Biochemist: Our starting design is a 113-residue nanobody against a Pseudomonas outer membrane protein assembly factor BamE domain-containing protein.

The target sequence is MSRLSFLGAGVLGCVAACTNLSSTYRDEPLVAQVHKGMSIEQVRQIGGEPLRTSPRNVSPGSCDDYRLSGVQPYHVAFDADGRVAARGFINCEAFERADYQRLHPVREGGY

The starting nanobody is EVQLVESGGGVVQPGGSLRLSCVASRITVSSRGMAWYRQTPGNQRDWLATIIKDGSTYYADSVKGRFTVSRDNAKNTVYLQMNSLRPEDTALYYCRDNTNGYWGQGTLVTVSS

Predicted starting complex, target first:
């Protein structure tokens, strides 16, 4: 019976839709050229004006939202000194959630 | 129309030097970040060096100390000085306007004994 094989093929199709974003956007200046410690001004000279800037509330600093190639959310987060602290392929709202979870991890269950 | 034209590529022996040029039209190189990338067959482009508006420069680890990016604002030109060239530096070299995403056509560098 191919029931499980059919469902497995559907699951594989979903997995195949997940791409390596670092490779796909390798040429983008924000991905290739921005690194930890850069100032806000340096990042904006590399990647241009962000779509918006938001204050960080979980950690001190700010977060800039970008859209790579018009479609892919990308954030650059700055610390209290205005230096790059984090960046990645999510928007600033999602980054704030991740930052909260990092600082407030669920206790390891167990007996 | 915006054009970036690379030149200065050629064949050079290991340990040699080349200077690549990128002449821009209809944009001003001193008003934005300009970068150099290279590509070998079958691979994605790799970033090498960037010069930004204030003149600061940044380099990939693989070329730091051997390559220098600079510009001549009067000629609207960005340069890549490549020293101590190695066979693995053989590639097609591109310049890029970081702000608007324009690419040049590339200039071929071959490092061969």
């Amino acid at each position: 019976m191919s029931r499980l094989s059919f469902l497995g093929a559907g699951v594989l199709g979903c997995v195949a839709a997940c791409t390596n974003l670092s490779s796909t956007y390798r040429d983008e200046p924000l991905v290739a050229q921005v690194h930890k410690g850069m100032s806000i001004e340096q990042v904006r000279q590399i990647g241009g004006e962000p779509l918006r800037t938001s204050p960080r509330n979980v950690s001190p600093g700010s977060c800039d939202d970008y859209r790579l190639s018009g479609v892919q959310p990308y954030h650059v987060a700055f610390d209290a000194d205005g230096r790059v602290a984090a960046r990645g392929f999510i928007n600033c709202e999602a980054f704030e959630r991740a930052d909260y979870q990092r600082l407030h991890p669920v206790r390891e269950g167990g007996y | 129309e915006v054009q970036l034209v690379e030149s200065g590529g050629g064949v050079v022996q290991p340990g040699g030097s080349l200077r690549l040029s990128c002449v821009a039209s209809r944009i001003t190189v001193s008003s934005r970040g300009m970068a150099w990338y290279r590509q070998t067959p079958g691979n994605q482009r790799d970033w090498l060096a960037t010069i930004i508006k204030d003149g600061s420069t940044y380099y990939a680890d693989s070329v730091k100390g051997r390559f220098t990016v600079s510009r001549d604002n009067a000629k609207n030109t960005v340069y890549l000085q490549m020293n101590s060239l190695r066979p693995e530096d053989t590639a097609l070299y591109y310049c890029r306007d970081n702000t608007n995403g324009y690419w040049g056509q590339g200039t071929l560098v071959t490092v061969s004994s």

Numbering each chain sequentially, without an antibody scheme, how does it sit?

Structural biologist: All the structures and outcomes here are computed, and none has been measured. The nanobody leans heavily on its framework. Its Arg45 and Asp46 form salt bridges with the target's Asp27 and Arg26, respectively, while its Tyr37, Gln44, Trp47 and Trp103 meet the target between Ser23 and Gln33. CDR2 lies against the target's Met38, Gln42 and Gln45. In CDR3, Arg96 and Asn98 rest on the target's Pro29. The nanobody's Tyr37, Thr50 and Asn98 all hydrogen-bond to the target's Gln33.

Biochemist: What does Asn98→Phe in CDR3 do?

Structural biologist: The modelled interaction gets much weaker, and the nanobody no longer has a convincing placement. Phenylalanine cannot replace the asparagine's hydrogen bond to the target's Gln33, and its ring may be too large beside Pro29.

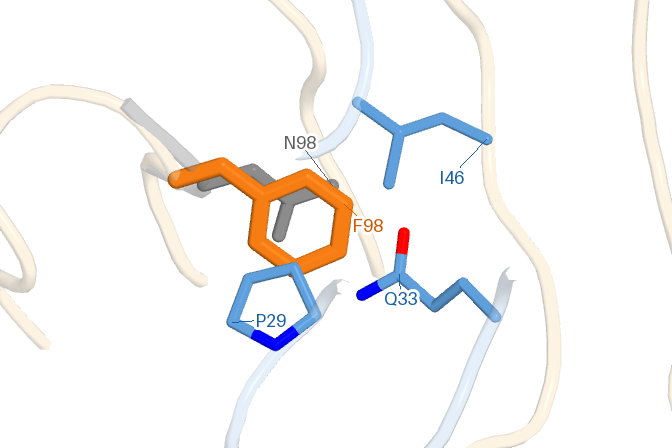
Asn98→Phe overlaid on the earlier pose near Pro29, Gln33 and Ile46, with the old side chain gray, the new one orange and target residues blue. Here and below, any dashes link polar atoms that lie close in one sampled model; the text follows the consensus of the predictions, so the two can differ.

Biochemist: And Ser31→Asn/Arg96→Tyr, in CDR1 and CDR3?

Structural biologist: Predicted affinity increases greatly, making this the current lead. Position 31 has no consistent target contact before or after. Tyr96 lies against the target's Pro29, as arginine did, and the nanobody's Asn98 gains a hydrogen bond to the backbone of the target's Ile46. Aromatic rings often stack well on proline, which could explain the gain, but this step cannot separate the two mutations.

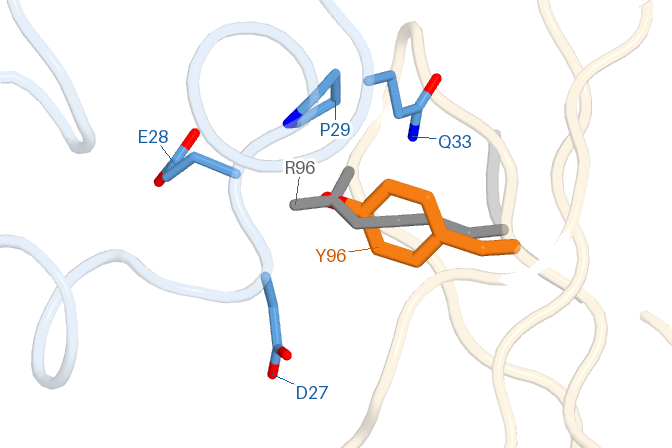
Arg96→Tyr with the target's Asp27, Glu28, Pro29 and Gln33.

Biochemist: From that lead, what about Tyr96→Val?

Structural biologist: It comes out behind in the prediction, so Tyr96 stays. Valine loses steady contact with the target, probably because it is too short to reach Pro29. The nanobody's Asn98 also loses its bond to the target's Ile46, and its Asp54 stops resting against the target's Gln45. The tyrosine may therefore help seat the wider interface.

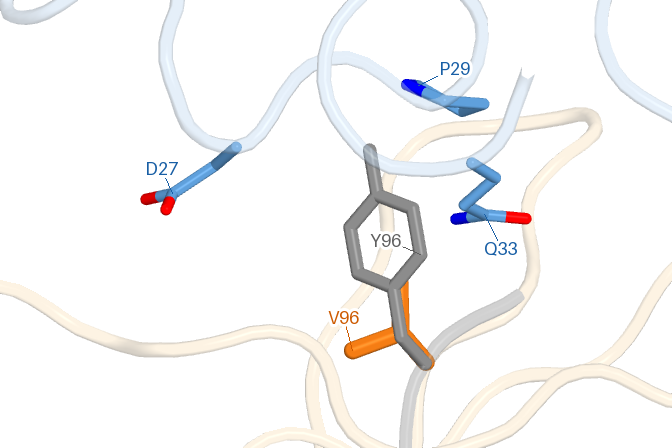
Tyr96→Val with the target's Asp27, Pro29 and Gln33.

Biochemist: How does Asp54→Glu/Tyr58→Ser fare in CDR2?

Structural biologist: It is expected to be a much weaker binder, with no reliable pose. In the lead, Asp54 touches the target's Gln45 and bonds to it through its backbone, while Tyr58 covers the target's Met38 and Gln42 and hydrogen-bonds to the latter. Glutamate lengthens one side chain and serine strips the ring from the other. Lost packing is a plausible cause, though either mutation could contribute.

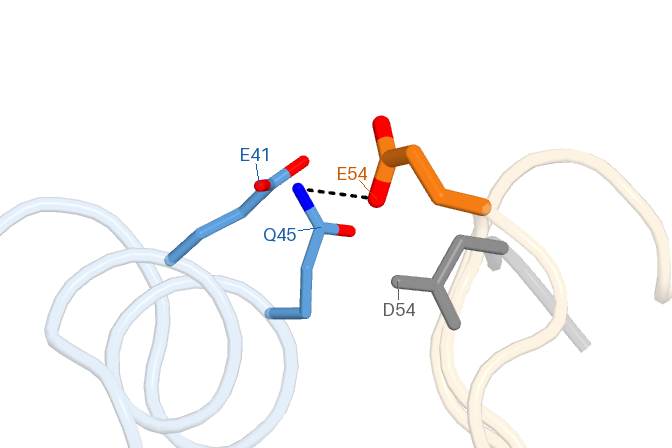
Asp54→Glu with the target's Glu41 and Gln45.

Biochemist: What happens with Ile52→Tyr/Asn98→Ser, spanning CDR2 and CDR3?

Structural biologist: The pair is predicted to diminish binding sharply, and the placement becomes uncertain. Ile52 normally fits against the target's Gln42 and Gln45, where tyrosine might be too bulky. Serine is polar but may be too short to make Asn98's bonds to the target's Gln33 and Ile46. Their effects cannot be untangled.

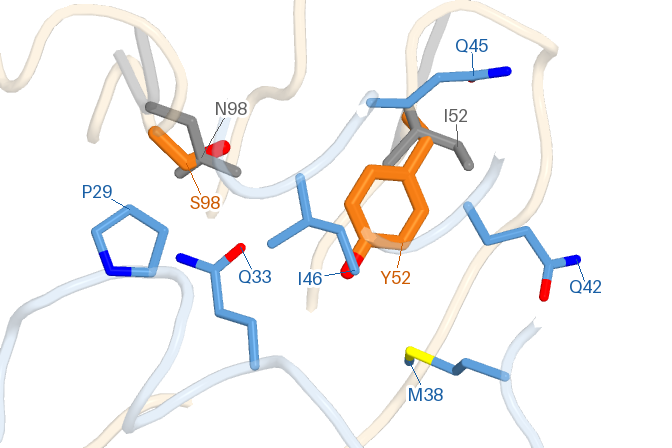
Ile52→Tyr/Asn98→Ser overlaid on the earlier pose, with the target's Pro29, Gln33, Met38, Gln42, Gln45 and Ile46.

Biochemist: And Thr50→Gln/Asn98→Arg, in the same two loops?

Structural biologist: Predicted affinity decreases steeply, and no dependable pose emerges. Both original residues hydrogen-bond to the target's Gln33. Their replacements can form hydrogen bonds too, but they are longer and arginine adds a charge, so one or both may fit poorly around that glutamine.

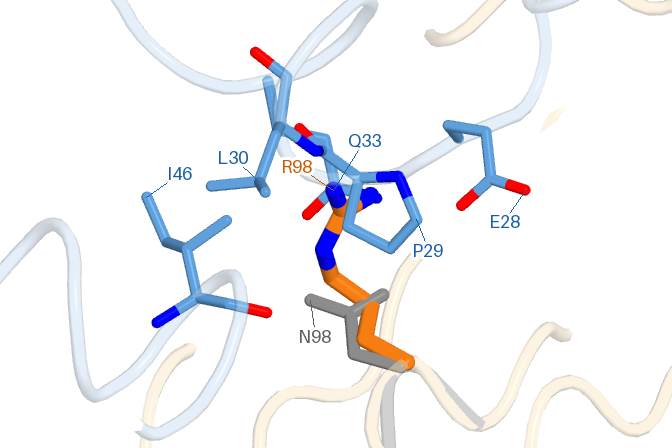
Asn98→Arg overlaid on the earlier pose, with the target's Glu28, Pro29, Leu30, Gln33 and Ile46.

Biochemist: What does the CDR2 mutation Lys53→Thr do?

Structural biologist: It comes out far behind the current lead in the prediction. Lys53 bonds to the target's Gln45 through its backbone. Threonine makes a side-chain hydrogen bond instead, and the neighbouring Asp54 loses both its backbone bond and its packing with that glutamine. Threonine branches close to the main chain, so it may shift the loop out of register.

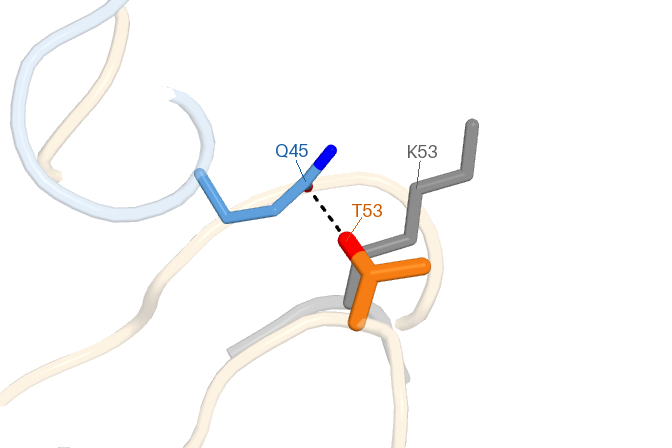
Lys53→Thr with the target's Gln45.

Biochemist: Next door, what about Ile52→Pro?

Structural biologist: The modelled interaction gets far weaker, leaving no trustworthy pose. Proline offers less side chain to lay against the target's Gln42 and Gln45. It also constrains the backbone, which could distort the loop where the nanobody's residues 53 and 54 make their bonds.

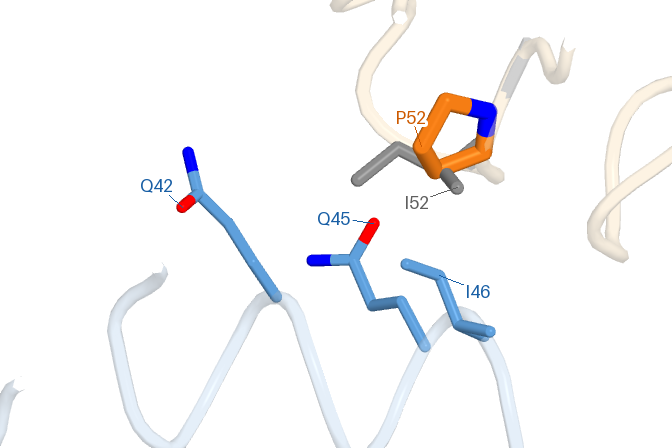
Ile52→Pro overlaid on the earlier pose, with the target's Gln42, Gln45 and Ile46.

Biochemist: How does Lys53→Leu/Tyr96→Trp compare with the lead?

Structural biologist: This is expected to be a far weaker binder, and its position on the target is unresolved. Leucine could in principle keep Lys53's backbone bond to the target's Gln45. Tryptophan remains aromatic, but may be too wide for Tyr96's place on the target's Pro29. Neither can be blamed individually.

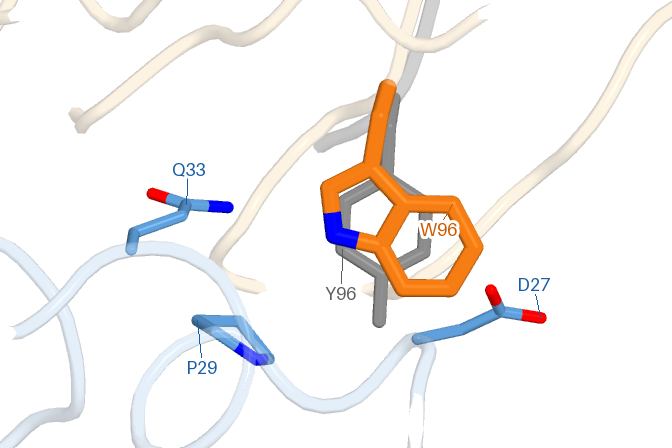
Tyr96→Trp with the target's Asp27, Pro29 and Gln33.

Biochemist: What about Tyr58→Gln on its own?

Structural biologist: Predicted affinity decreases substantially. Glutamine still touches the target's Met38, but loses both the packing and the hydrogen bond with Gln42. The nanobody's Asp54 also stops packing on the target's Gln45, and its Asn98 loses the bond to the target's Ile46. A flexible polar side chain seems a poor substitute for a broad ring here.

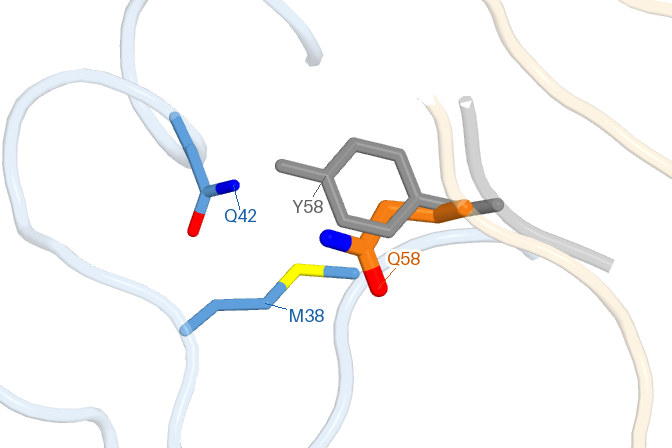
Tyr58→Gln with the target's Met38 and Gln42.

Biochemist: And Ala35→Ile, at the end of CDR1?

Structural biologist: That mutation is predicted to diminish binding severely, and the nanobody finds no clear placement. Alanine only grazes the target's Gln33, but there may be little spare room. A branched isoleucine could crowd the hydrogen bonds around that glutamine.

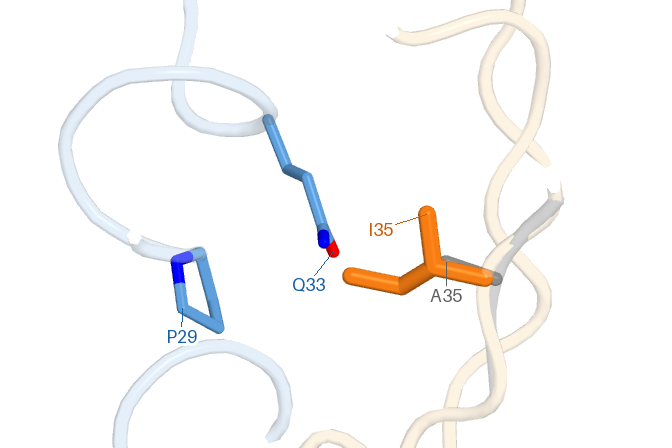
Ala35→Ile overlaid on the earlier pose, with the target's Pro29 and Gln33.

Biochemist: What comes of Ala35→Pro/Tyr58→Leu?

Structural biologist: The modelled interaction gets much weaker, with no credible pose. Proline removes a backbone NH and may disturb the nanobody strand facing the target's Gln33. Leucine is hydrophobic but lacks the flat face that tyrosine presents to the target's Met38 and Gln42. Either could account for the loss.

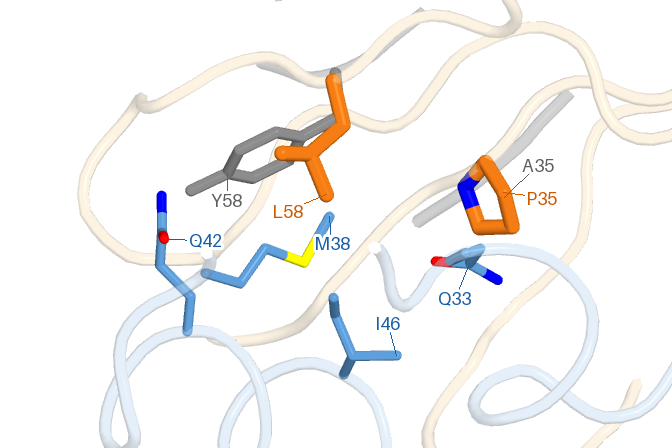
Ala35→Pro/Tyr58→Leu with the target's Gln33, Met38, Gln42 and Ile46.

Biochemist: Back in CDR3, how does Asn98→Trp do?

Structural biologist: It lands far behind in the prediction and cannot be placed with confidence. The small asparagine amide bridges the target's Gln33 and the backbone of Ile46 while resting on Pro29. A large indole is unlikely to manage that arrangement, consistent with the phenylalanine result.

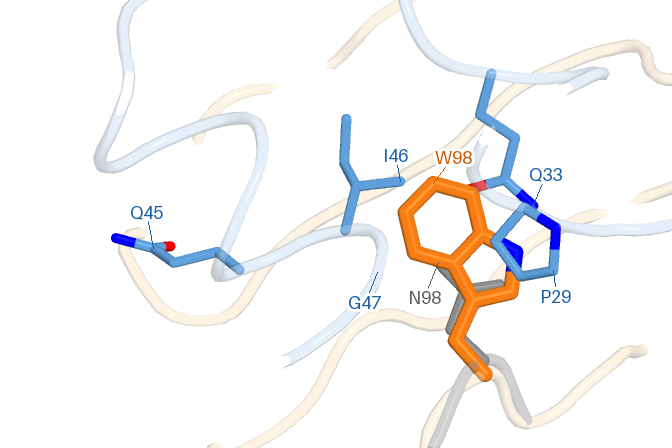
Asn98→Trp overlaid on the earlier pose, with the target's Pro29, Gln33, Gln45, Ile46 and Gly47.

Biochemist: What does Gly33→Ala do in the nanobody's CDR1?

Structural biologist: It is predicted to boost binding and becomes the current lead. Glycine just brushes the target's Gln45, while alanine lightly touches Ile46 as well. The methyl may fill a small gap or steady the backbone, though such faint contacts do not fully explain the gain. The nanobody's Asp54 stops packing on the target's Gln45, so that contact appears dispensable.

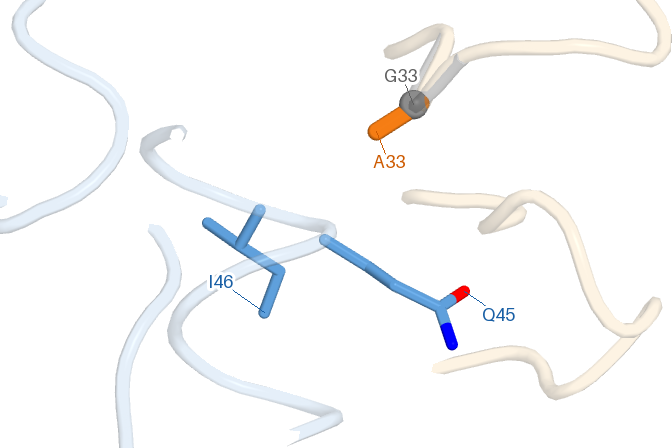
Gly33→Ala with the target's Gln45 and Ile46.

Biochemist: With Ala33 in place, what about Tyr58→Phe?

Structural biologist: Predicted affinity increases, and this is now the current lead. Phenylalanine keeps the packing on the target's Met38 and Gln42 while giving up the hydrogen bond to Gln42. The nanobody's Gln44 also loses its packing on the target's Ser23. Taken with the glutamine result, this suggests the ring is what matters. The hydroxyl may not have repaid the cost of shedding water, but the contacts alone do not show why removing it helps.

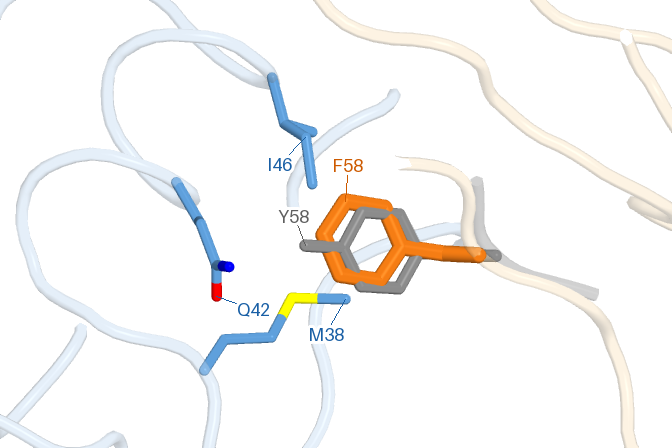
Tyr58→Phe with the target's Met38, Gln42 and Ile46.

Biochemist: And Lys53→Tyr on that lead?

Structural biologist: Predicted affinity is essentially unchanged, so Lys53 stays. Tyrosine keeps the backbone bond to the target's Gln45 and adds packing against it, and the nanobody's Asp54 gains a side-chain hydrogen bond there. The extra contacts bring no clear benefit. Compared with threonine, this suggests that preserving the backbone bonds matters more than lysine's charge.

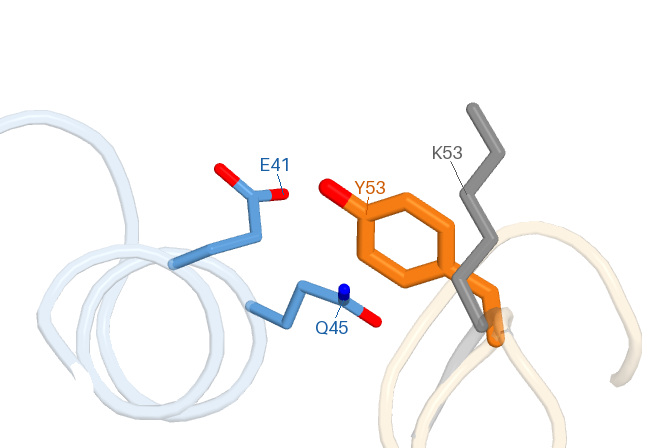
Lys53→Tyr with the target's Glu41 and Gln45.

Biochemist: Which design is best overall?

Structural biologist: The one carrying Ser31→Asn/Gly33→Ala/Tyr58→Phe/Arg96→Tyr. It has a confidently modelled interface and is expected to be a much stronger binder than the starting design.

Its sequence is EVQLVESGGGVVQPGGSLRLSCVASRITVSNRAMAWYRQTPGNQRDWLATIIKDGSTFYADSVKGRFTVSRDNAKNTVYLQMNSLRPEDTALYYCYDNTNGYWGQGTLVTVSS

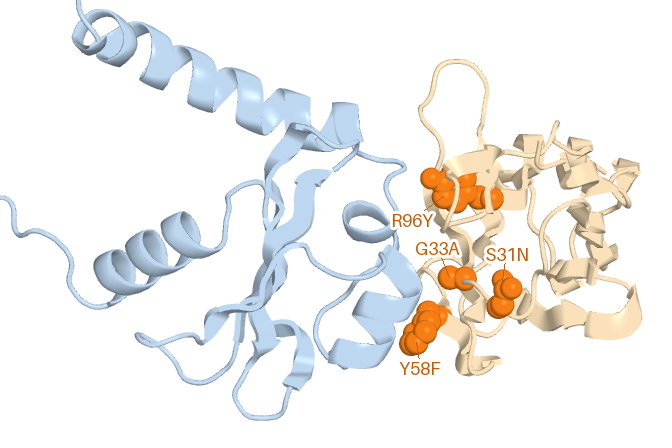
The whole final complex, with the target pale blue, the nanobody pale orange and the side chains that differ from the start as orange spheres.

Biochemist: So what does this target want from a binder?

Structural biologist: The predictions favor two well-placed aromatic rings: the nanobody's Tyr96 on the target's Pro29, and its Phe58 across the target's Met38 and Gln42. Between them, they favor compact polar side chains, with Asn98 bridging the target's Gln33 and Ile46 backbone, and Thr50 also bonding to Gln33, although Thr50 was never varied alone. Alanine suits nanobody positions 33 and 35. In CDR2, the favored arrangement has Ile52 against the target's Gln42 and Gln45, and the backbone of residues 53 and 54 bonded to that Gln45.

The framework supplies the rest, including salt bridges to the target's Arg26 and Asp27 and aromatic packing from Tyr37, Trp47 and Trp103, though no step probes those residues. On the nanobody, the predictions argue against large rings at 98, added bulk at 35, proline at 52, threonine at 53, and giving up the ring at 58 or 96.